# Side-chain variants of a minibinder against a DUF1320 domain-containing protein

The target is a DUF1320 domain-containing protein from Flavobacteriales.

Target sequence: MYLEPNELKTHAYAHELQAIIQGDETIALASIDTAIEFAKSKLMKAYDVDAIFSTTGSDRNPLLLKIVKDIAVWELIGLANPSIDYPDKKYRYEQAVDWLTAVYKGMPANLPLKEEQNSKTQSFSLHSNPKRENYF

Starting binder sequence: MTLEERIEELKEEIEALENIVGTFFKNLGALYNALAETLGEEKAIEIMNKLFQIMEELAQRIAELQEQEFEAREELAREERRGGHHHH

This is the structural model for those sequences.
């Protein structure tokens, strides 16, 4: 799993959020699922989302991981108790969406490209021949 | 320094880094357009990629500080239990 519920513990110091994460993993899992699917929807046009979201531990891109956590925490608040005001969590969610929107519109990200994109950026490569036409 | 002071310092540092990252993302389009108009698209993309690498490093630093805050909050909770909560 790309993001585990217990990895949200660093975002949940309010007593009510801690109780939700520790007591009802179903809500945390649903929030994480929503965040991952939203990120996939913005990345899948250009990037290999299967490769990206099968990474674990320190192999995960730290910026994308932060983005997914911020979205998951905001979704968790909305599912658990939407009447509580968390302006810092809202700000981080909005910035996460802004980043994904920019990437969706063509801003580069340091993430694995789709196989089609890799083929376009490399010249023809025989099975025994050079890896790239312009290697810098 | 008390654990409470340590926690507050960690929160302040996290917020400062979050504001740097958020301000960069809020201004992505304007920054790219200014660079592309001045230096051309190829150099603008090159500079933007370097800035994204810095944002990745800041994101990793934020994650490290968040773990330190969690550890400090756990230690504070243990001290409060030793300090008197056993009476309940």
């Amino acid at each position: 799993m790309y993001l585990e519920p217990n990895e949200l513990k660093t975002h949940a110091y309010a007593h009510e959020l801690q109780a939700i994460i520790q007591g009802d993993e179903t809500i945390a899992l649903a929030s994480i699922d929503t965040a991952i699917e939203f990120a996939k929807s913005k990345l899948m046009k250009a990037y290999d989302v299967d490769a990206i979201f099968s990474t674990t531990g320190s192999d995960r891109n730290p910026l994308l991981l932060k983005i997914v956590k911020d979205i998951a925490v905001w979704e968790l608040i909305g599912l658990a108790n939407p009447s509580i005001d968390y302006p810092d969590k809202k700000y981080r969610y909005e910035q996460a969406v802004d980043w994904l929107t920019a990437v969706y519109k063509g801003m580069p990200a340091n993430l694995p490209l789709k196989e089609e994109q890799n083929s376009k950026t490399q010249s023809f490569s025989l099975h025994s021949n050079p890896k790239r036409e312009n290697y810098f | 320094m008390t654990l409470e002071e340590r926690i507050e310092e960690l929160k302040e540092e996290i917020e400062a880094l979050e504001n740097i990252v958020g301000t960069f993302f809020k201004n992505l389009g304007a920054l790219y357009n200014a660079l592309a108009e001045t230096l051309g698209e190829e150099k603008a993309i090159e500079i933007m990629n370097k800035l994204f690498q810095i944002m990745e490093e800041l994101a990793q630093r934020i994650a490290e500080l968040q773990e330190q805050e969690f550890e400090a909050r756990e230690e504070l909770a243990r001290e409060e239990r030793r300090g008197g909560h056993h009476h309940h």

Every structure and outcome here is computed, and none rests on a binding measurement.

## Design 1: Ala59→Gly

The Ala59→Gly variant shows a large loss in predicted affinity against the starting binder, which remains the template. Ala59, on the binder's second helix, rests against target Pro62, Leu63 and Lys66, whereas glycine only grazes the latter two. The binder shifts, its Tyr32 leaving target Met107 and its Glu56 losing a hydrogen bond to target Asn110. The methyl group probably helps seat the helix, and glycine may also make it less stable.

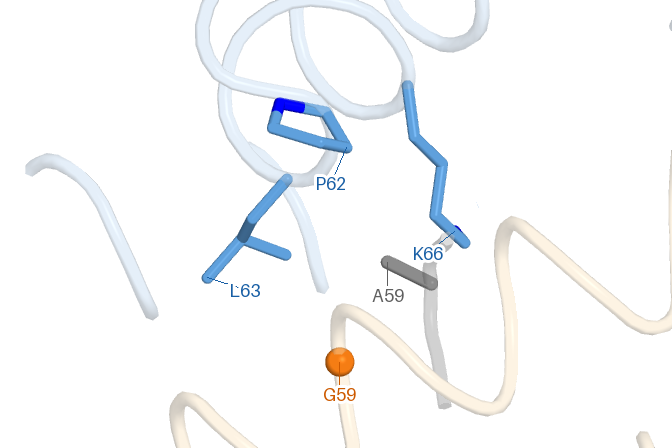
Ala59→Gly, with the old side chain in gray, the new residue in orange and target Pro62, Leu63 and Lys66 in blue. Each close-up shows one of several predicted models, with close polar atoms joined by dashes; a bond that most other predictions lack is treated as absent in the text.

## Design 2: Ala59→Ile

The Ala59→Ile variant's engagement with the target is predicted to fade sharply, and the template keeps alanine. The binder cannot be placed reliably, so there are no new contacts to inspect. Taken with glycine, this suggests that the space by target Pro62, Leu63 and Lys66 fits a methyl group but cannot take a larger, branched side chain.

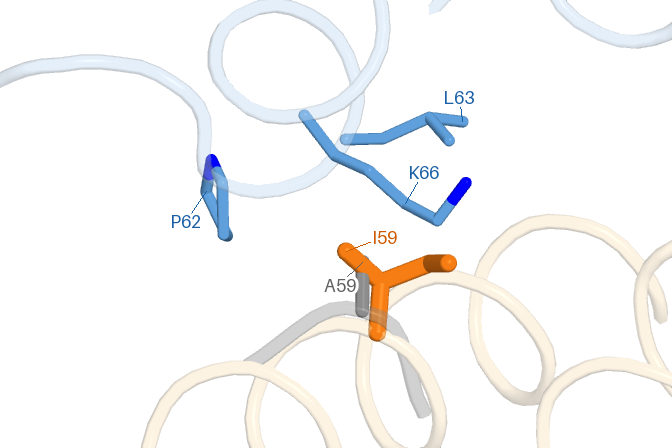
Ala59→Ile beside target Pro62, Leu63 and Lys66.

## Design 3: Phe52→Asn

With Phe52→Asn in place, the binder is expected to engage the target better, and this design becomes the template. The phenylalanine, on helix 2, lies against target Trp99 and Met107; asparagine instead hydrogen-bonds to the backbone of target Pro108. On helix 1, binder Glu15 gains a salt bridge to target Arg92, and binder Leu28 reaches target Met107. A small amide suits exposed loop backbone, although simply removing the ring may be what lets the binder settle.

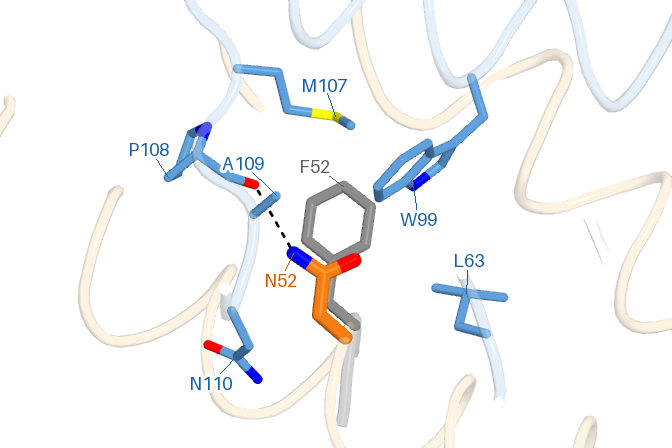
Phe52→Asn with target Leu63, Trp99 and the stretch from Met107 to Asn110.

## Design 4: Tyr32→Glu

The model suggests that Tyr32→Glu leaves affinity about where it was, so the template is unchanged. Tyr32, on helix 1, covers target Met107 and Pro108, which glutamate hardly reaches. Meanwhile binder Leu28 and Asn52 both pick up target Trp99, and binder Glu69 leaves target Tyr13. Either the ring contributes little or these adjustments make up for it.

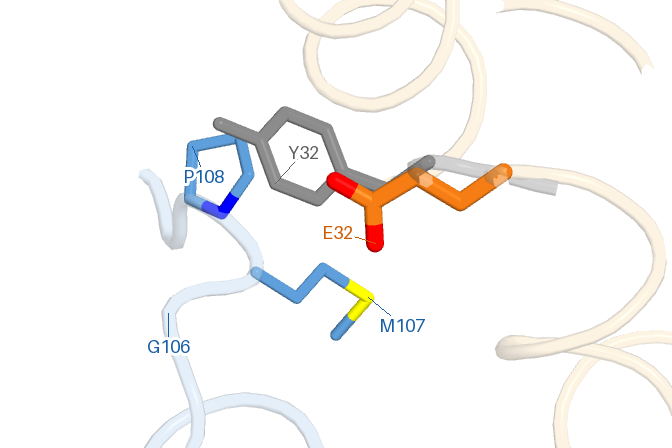
Tyr32→Glu near target Gly106, Met107 and Pro108.

## Design 5: Met48→Tyr

The Met48→Tyr variant is predicted to bind about as tightly as the template and is not carried forward. From helix 2, both side chains lean on target Met107 and Pro108. This loop surface seems to accept a flexible thioether or an aromatic ring, and the extra bulk finds no new partner.

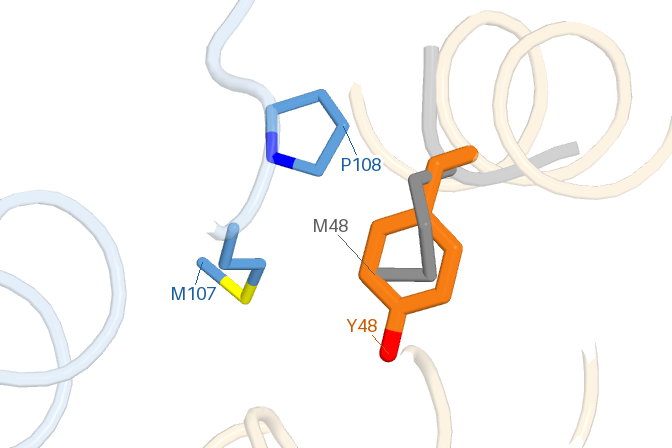
Met48→Tyr alongside target Met107 and Pro108.

## Design 6: Glu56→Trp

Taken on its own, Glu56→Trp appears neutral for predicted binding, and glutamate stays. This helix 2 residue hydrogen-bonds to target Asn61 and lies against both it and Pro62. Tryptophan gives up that bond and spreads over target Pro62, Leu63 and Asn110, while the salt bridge from binder Glu15 to target Arg92 disappears. Broader packing plausibly offsets the lost polar interactions.

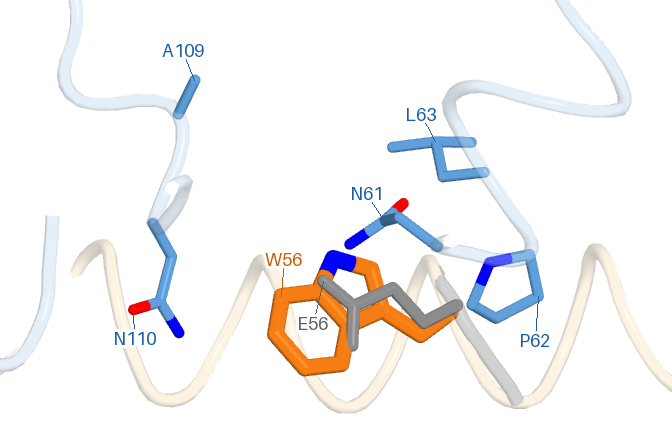
Glu56→Trp among target Asn61, Pro62, Leu63, Ala109 and Asn110.

## Design 7: Ile45→Lys

The Ile45→Lys variant shows essentially no change in computed affinity, and the template stands. Ile45, on helix 2, touches target Pro108, and lysine does too, presumably through its methylene groups. New hydrogen bonds appear from binder Asn52 to target Trp99 and from binder Gln66 to target His11, with no evident benefit.

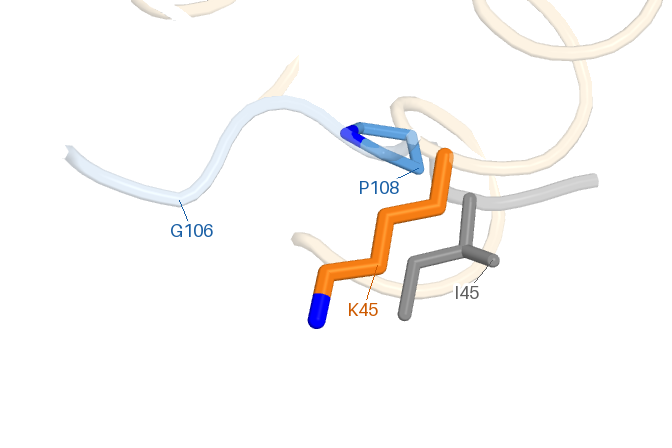
Ile45→Lys next to target Gly106 and Pro108.

## Design 8: Arg73→Glu

The Arg73→Glu variant's modelled engagement remains steady, and the mutation is not kept. Arg73, far along helix 2, lies against target Tyr13. Glutamate loses that contact and only brushes target His15. Binder Glu69 also leaves Tyr13, while binder Gln66 gains packing and a hydrogen bond with target His11. Tolerance of a charge reversal argues that the positive charge matters little here.

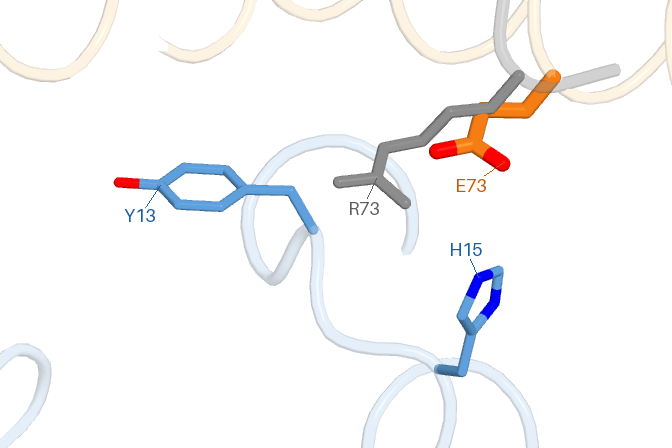
Arg73→Glu with target Tyr13 and His15.

## Design 9: Leu28→Ala

With Leu28→Ala in place, predicted engagement is better than the template's, so alanine joins Asn52 in the new template. Despite its size, this helix 1 alanine still touches target Met107, as leucine does. Binder Val21 now meets target Lys66, and binder Asn52 and Gln66 hydrogen-bond to target Trp99 and His11, respectively. Trimming the side chain may let the helices sit more snugly. The hydrogen bonds alone are an unlikely explanation, since they also appear with the neutral Ile45→Lys.

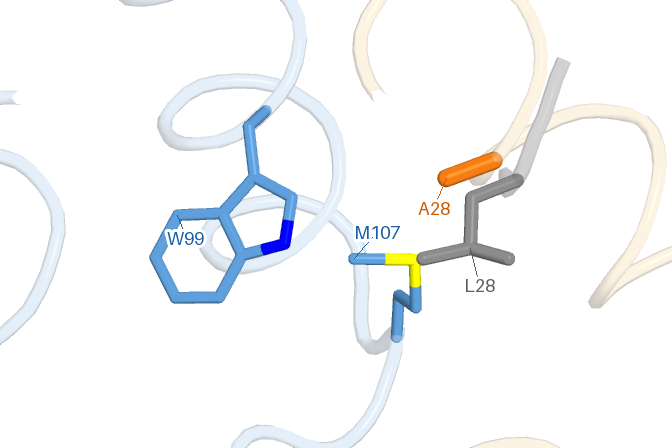
Leu28→Ala beside target Trp99 and Met107.

## Design 10: Gln60→Met

According to the model, Gln60→Met leaves affinity much as before, and the template keeps glutamine. Both residues reach from helix 2 to target Pro62. They are similar in length, and making the tip nonpolar apparently adds little to a contact that glutamine already supplies.

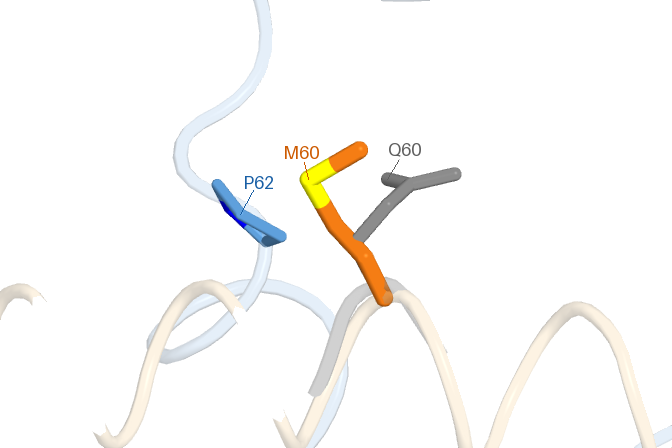
Gln60→Met next to target Pro62.

## Design 11: Arg73→Glu

Made now on the template carrying Ala28, the Arg73→Glu variant is again expected to bind about as tightly, and arginine stays. The contact with target Tyr13 goes, and this time glutamate finds no lasting partner, although binder Phe70 gains target Gln18. Agreement across both backgrounds suggests that the arginine's packing is dispensable.

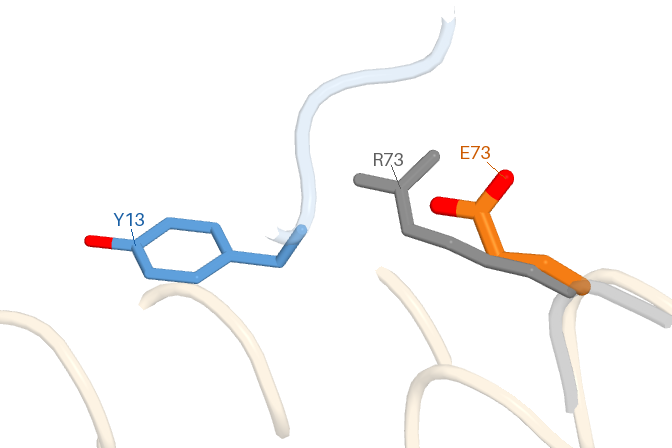
Arg73→Glu shown with target Tyr13.

## Design 12: Phe70→Leu

By itself, Phe70→Leu appears binding-neutral in the prediction and is not adopted. Phe70, on helix 2, spans target Lys9, Thr10 and Tyr13. Leucine holds Lys9 and Thr10 but not Tyr13, and binder Gln66 loses its hydrogen bond to target His11. A smaller hydrophobic side chain seems sufficient at this end of the interface.

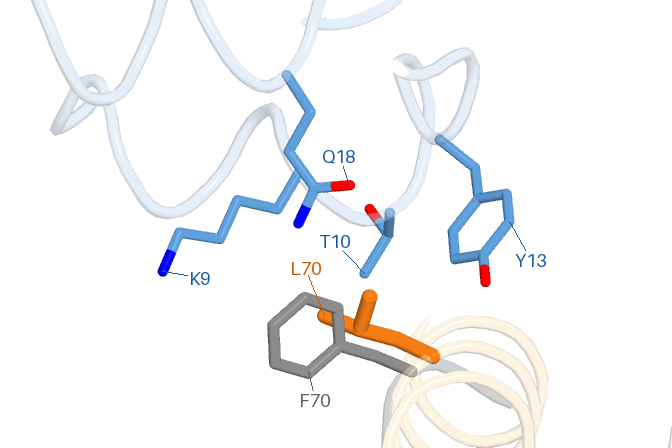
Phe70→Leu among target Lys9, Thr10, Tyr13 and Gln18.

## Design 13: Thr23→Glu

The Thr23→Glu variant brings no appreciable change in predicted affinity, leaving the template as it is. Threonine, on helix 1, only skims target Gln95, while the longer glutamate hydrogen-bonds to target Tyr91. Such a bond must compete with water, which may be why it yields no net gain.

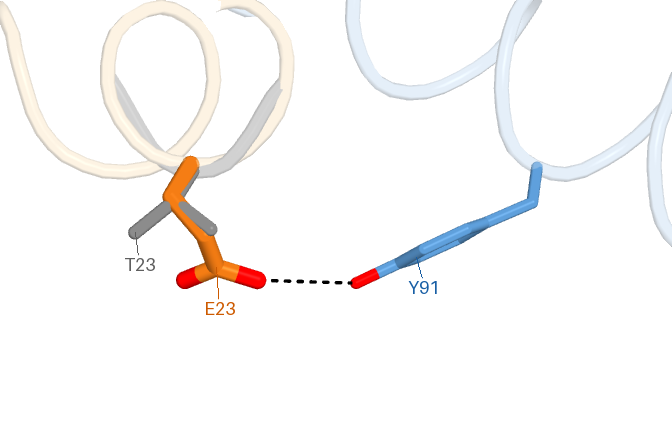
Thr23→Glu near target Tyr91.

## Design 14: Phe25→Leu

The Phe25→Leu variant's engagement is predicted to hold steady, and phenylalanine is retained. From helix 1, Phe25 nestles among target Leu63, Ile67, Gln95 and Trp99, and leucine reaches all the same residues. This largely nonpolar patch appears content with hydrophobic bulk, whether aromatic or aliphatic.

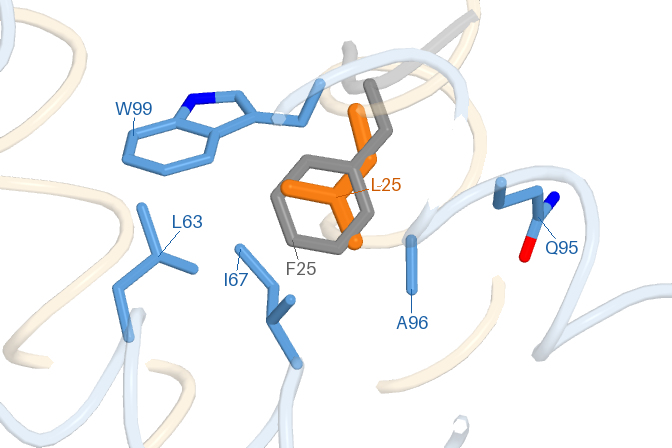
Phe25→Leu with target Leu63, Ile67, Gln95, Ala96 and Trp99.

## Design 15: Ile45→Leu

With Ile45→Leu in place, modelled engagement is about as good as the template's, and isoleucine stays. Either isomer meets target Pro108, so the position of the branch seems unimportant. The hydrogen bond from binder Gln66 to target His11 drops out again without apparent cost.

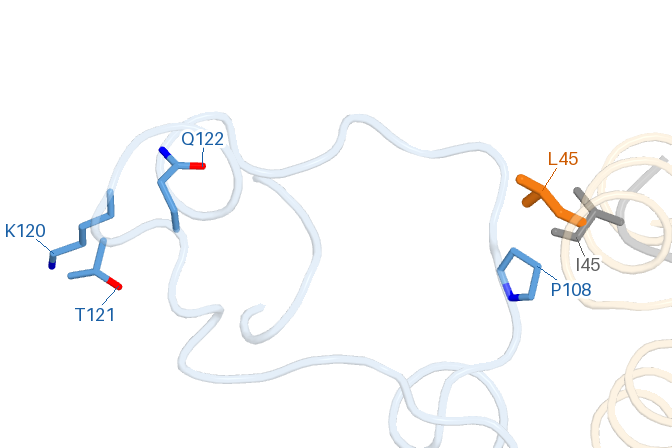
Ile45→Leu with target Pro108, Lys120, Thr121 and Gln122.

## Design 16: Arg73→Gln

The model suggests that Arg73→Gln leaves affinity at about the same level, so the template does not change. Glutamine preserves the contact with target Tyr13 without carrying a charge. Positive, negative and neutral side chains thus fare alike here, as one might expect at the rim of an interface.

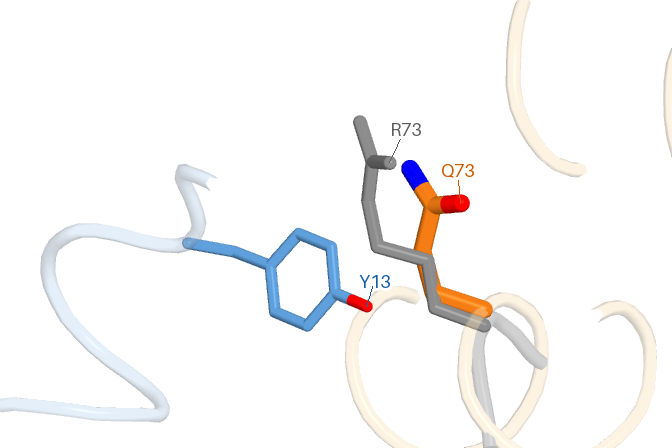
Arg73→Gln beside target Tyr13.

## Design 17: Asn52→Gly

The Asn52→Gly variant is computed to bind about as tightly as the template, which keeps asparagine. Glycine forfeits the hydrogen bonds to target Trp99 and the Pro108 backbone, making only glancing contact with target Leu63 and Asn110. Binder Glu56 and Gln66 also lose contacts, while binder Asn49 gains packing with target Asn110 and binder Phe70 a backbone hydrogen bond to target Tyr13. The earlier benefit of Phe52→Asn therefore probably owes more to removing the ring than to the amide's bonds.

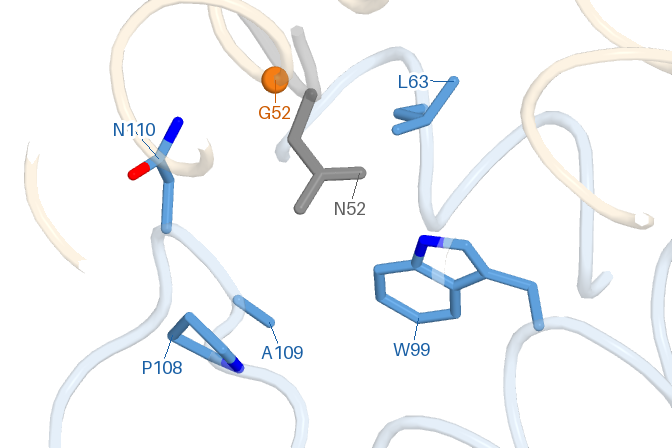
Asn52→Gly among target Leu63, Trp99, Pro108, Ala109 and Asn110.

## Design 18: Ile45→Val

Taken alone, Ile45→Val appears neutral for modelled binding and is not carried forward. Valine is a carbon shorter but still touches target Pro108. Lysine and leucine do likewise, so a modest aliphatic surface seems enough to maintain this contact.

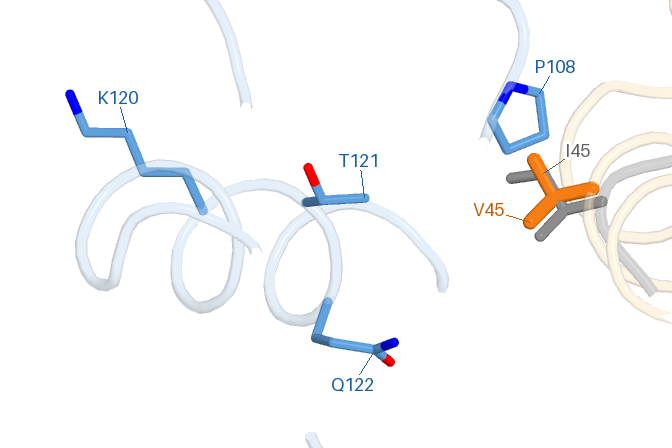
Ile45→Val with target Pro108, Lys120, Thr121 and Gln122.

## The best design and what the target wants

The best design carries Leu28→Ala + Phe52→Asn. It is predicted to bind far better than the starting binder, and its interface is modelled with confidence.

Final sequence: MTLEERIEELKEEIEALENIVGTFFKNAGALYNALAETLGEEKAIEIMNKLNQIMEELAQRIAELQEQEFEAREELAREERRGGHHHH

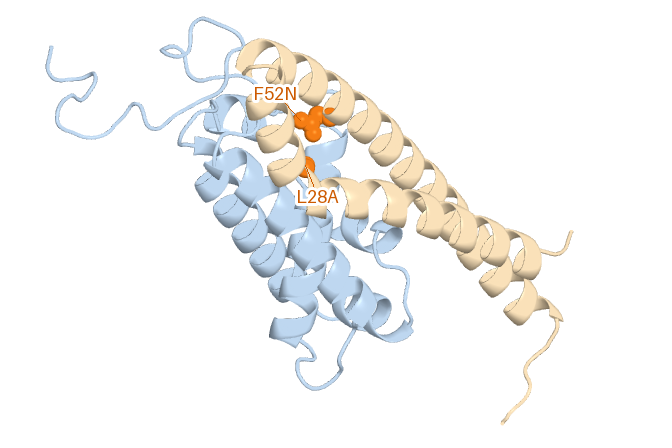
The whole final complex, with the target in pale blue, the binder in pale orange and the side chains of binder Ala28 and Asn52 as orange spheres.

Above all, the predictions favor small side chains where the binder's helices approach the target. Binder position 59, facing target Pro62, Leu63 and Lys66, strongly prefers alanine to glycine or isoleucine. Near target Trp99 and the Met107 loop, alanine is favored over leucine at binder position 28, and asparagine over phenylalanine at 52, where glycine does about as well as asparagine.

Around these, binder position 25 covers the patch formed by target Leu63, Ile67 and Trp99 with either phenylalanine or leucine. Binder Glu18 forms salt bridges with target Lys66 and Arg92, despite the nearby like charge of target Asp70. Binder Val21 and Ile62 also touch target Lys66, and binder Met55 meets target Leu63. Positions 18, 21, 55 and 62 are never mutated, so their importance is inferred from the structure alone.

Binder positions 23, 32, 45, 48, 56, 60, 70 and 73 tolerate the substitutions tried, and an added hydrogen bond or larger ring there brings no predicted gain. The predictions favor keeping hydrophobic cover at 25 and alanine at 59, and avoiding bulk at 28 and 52.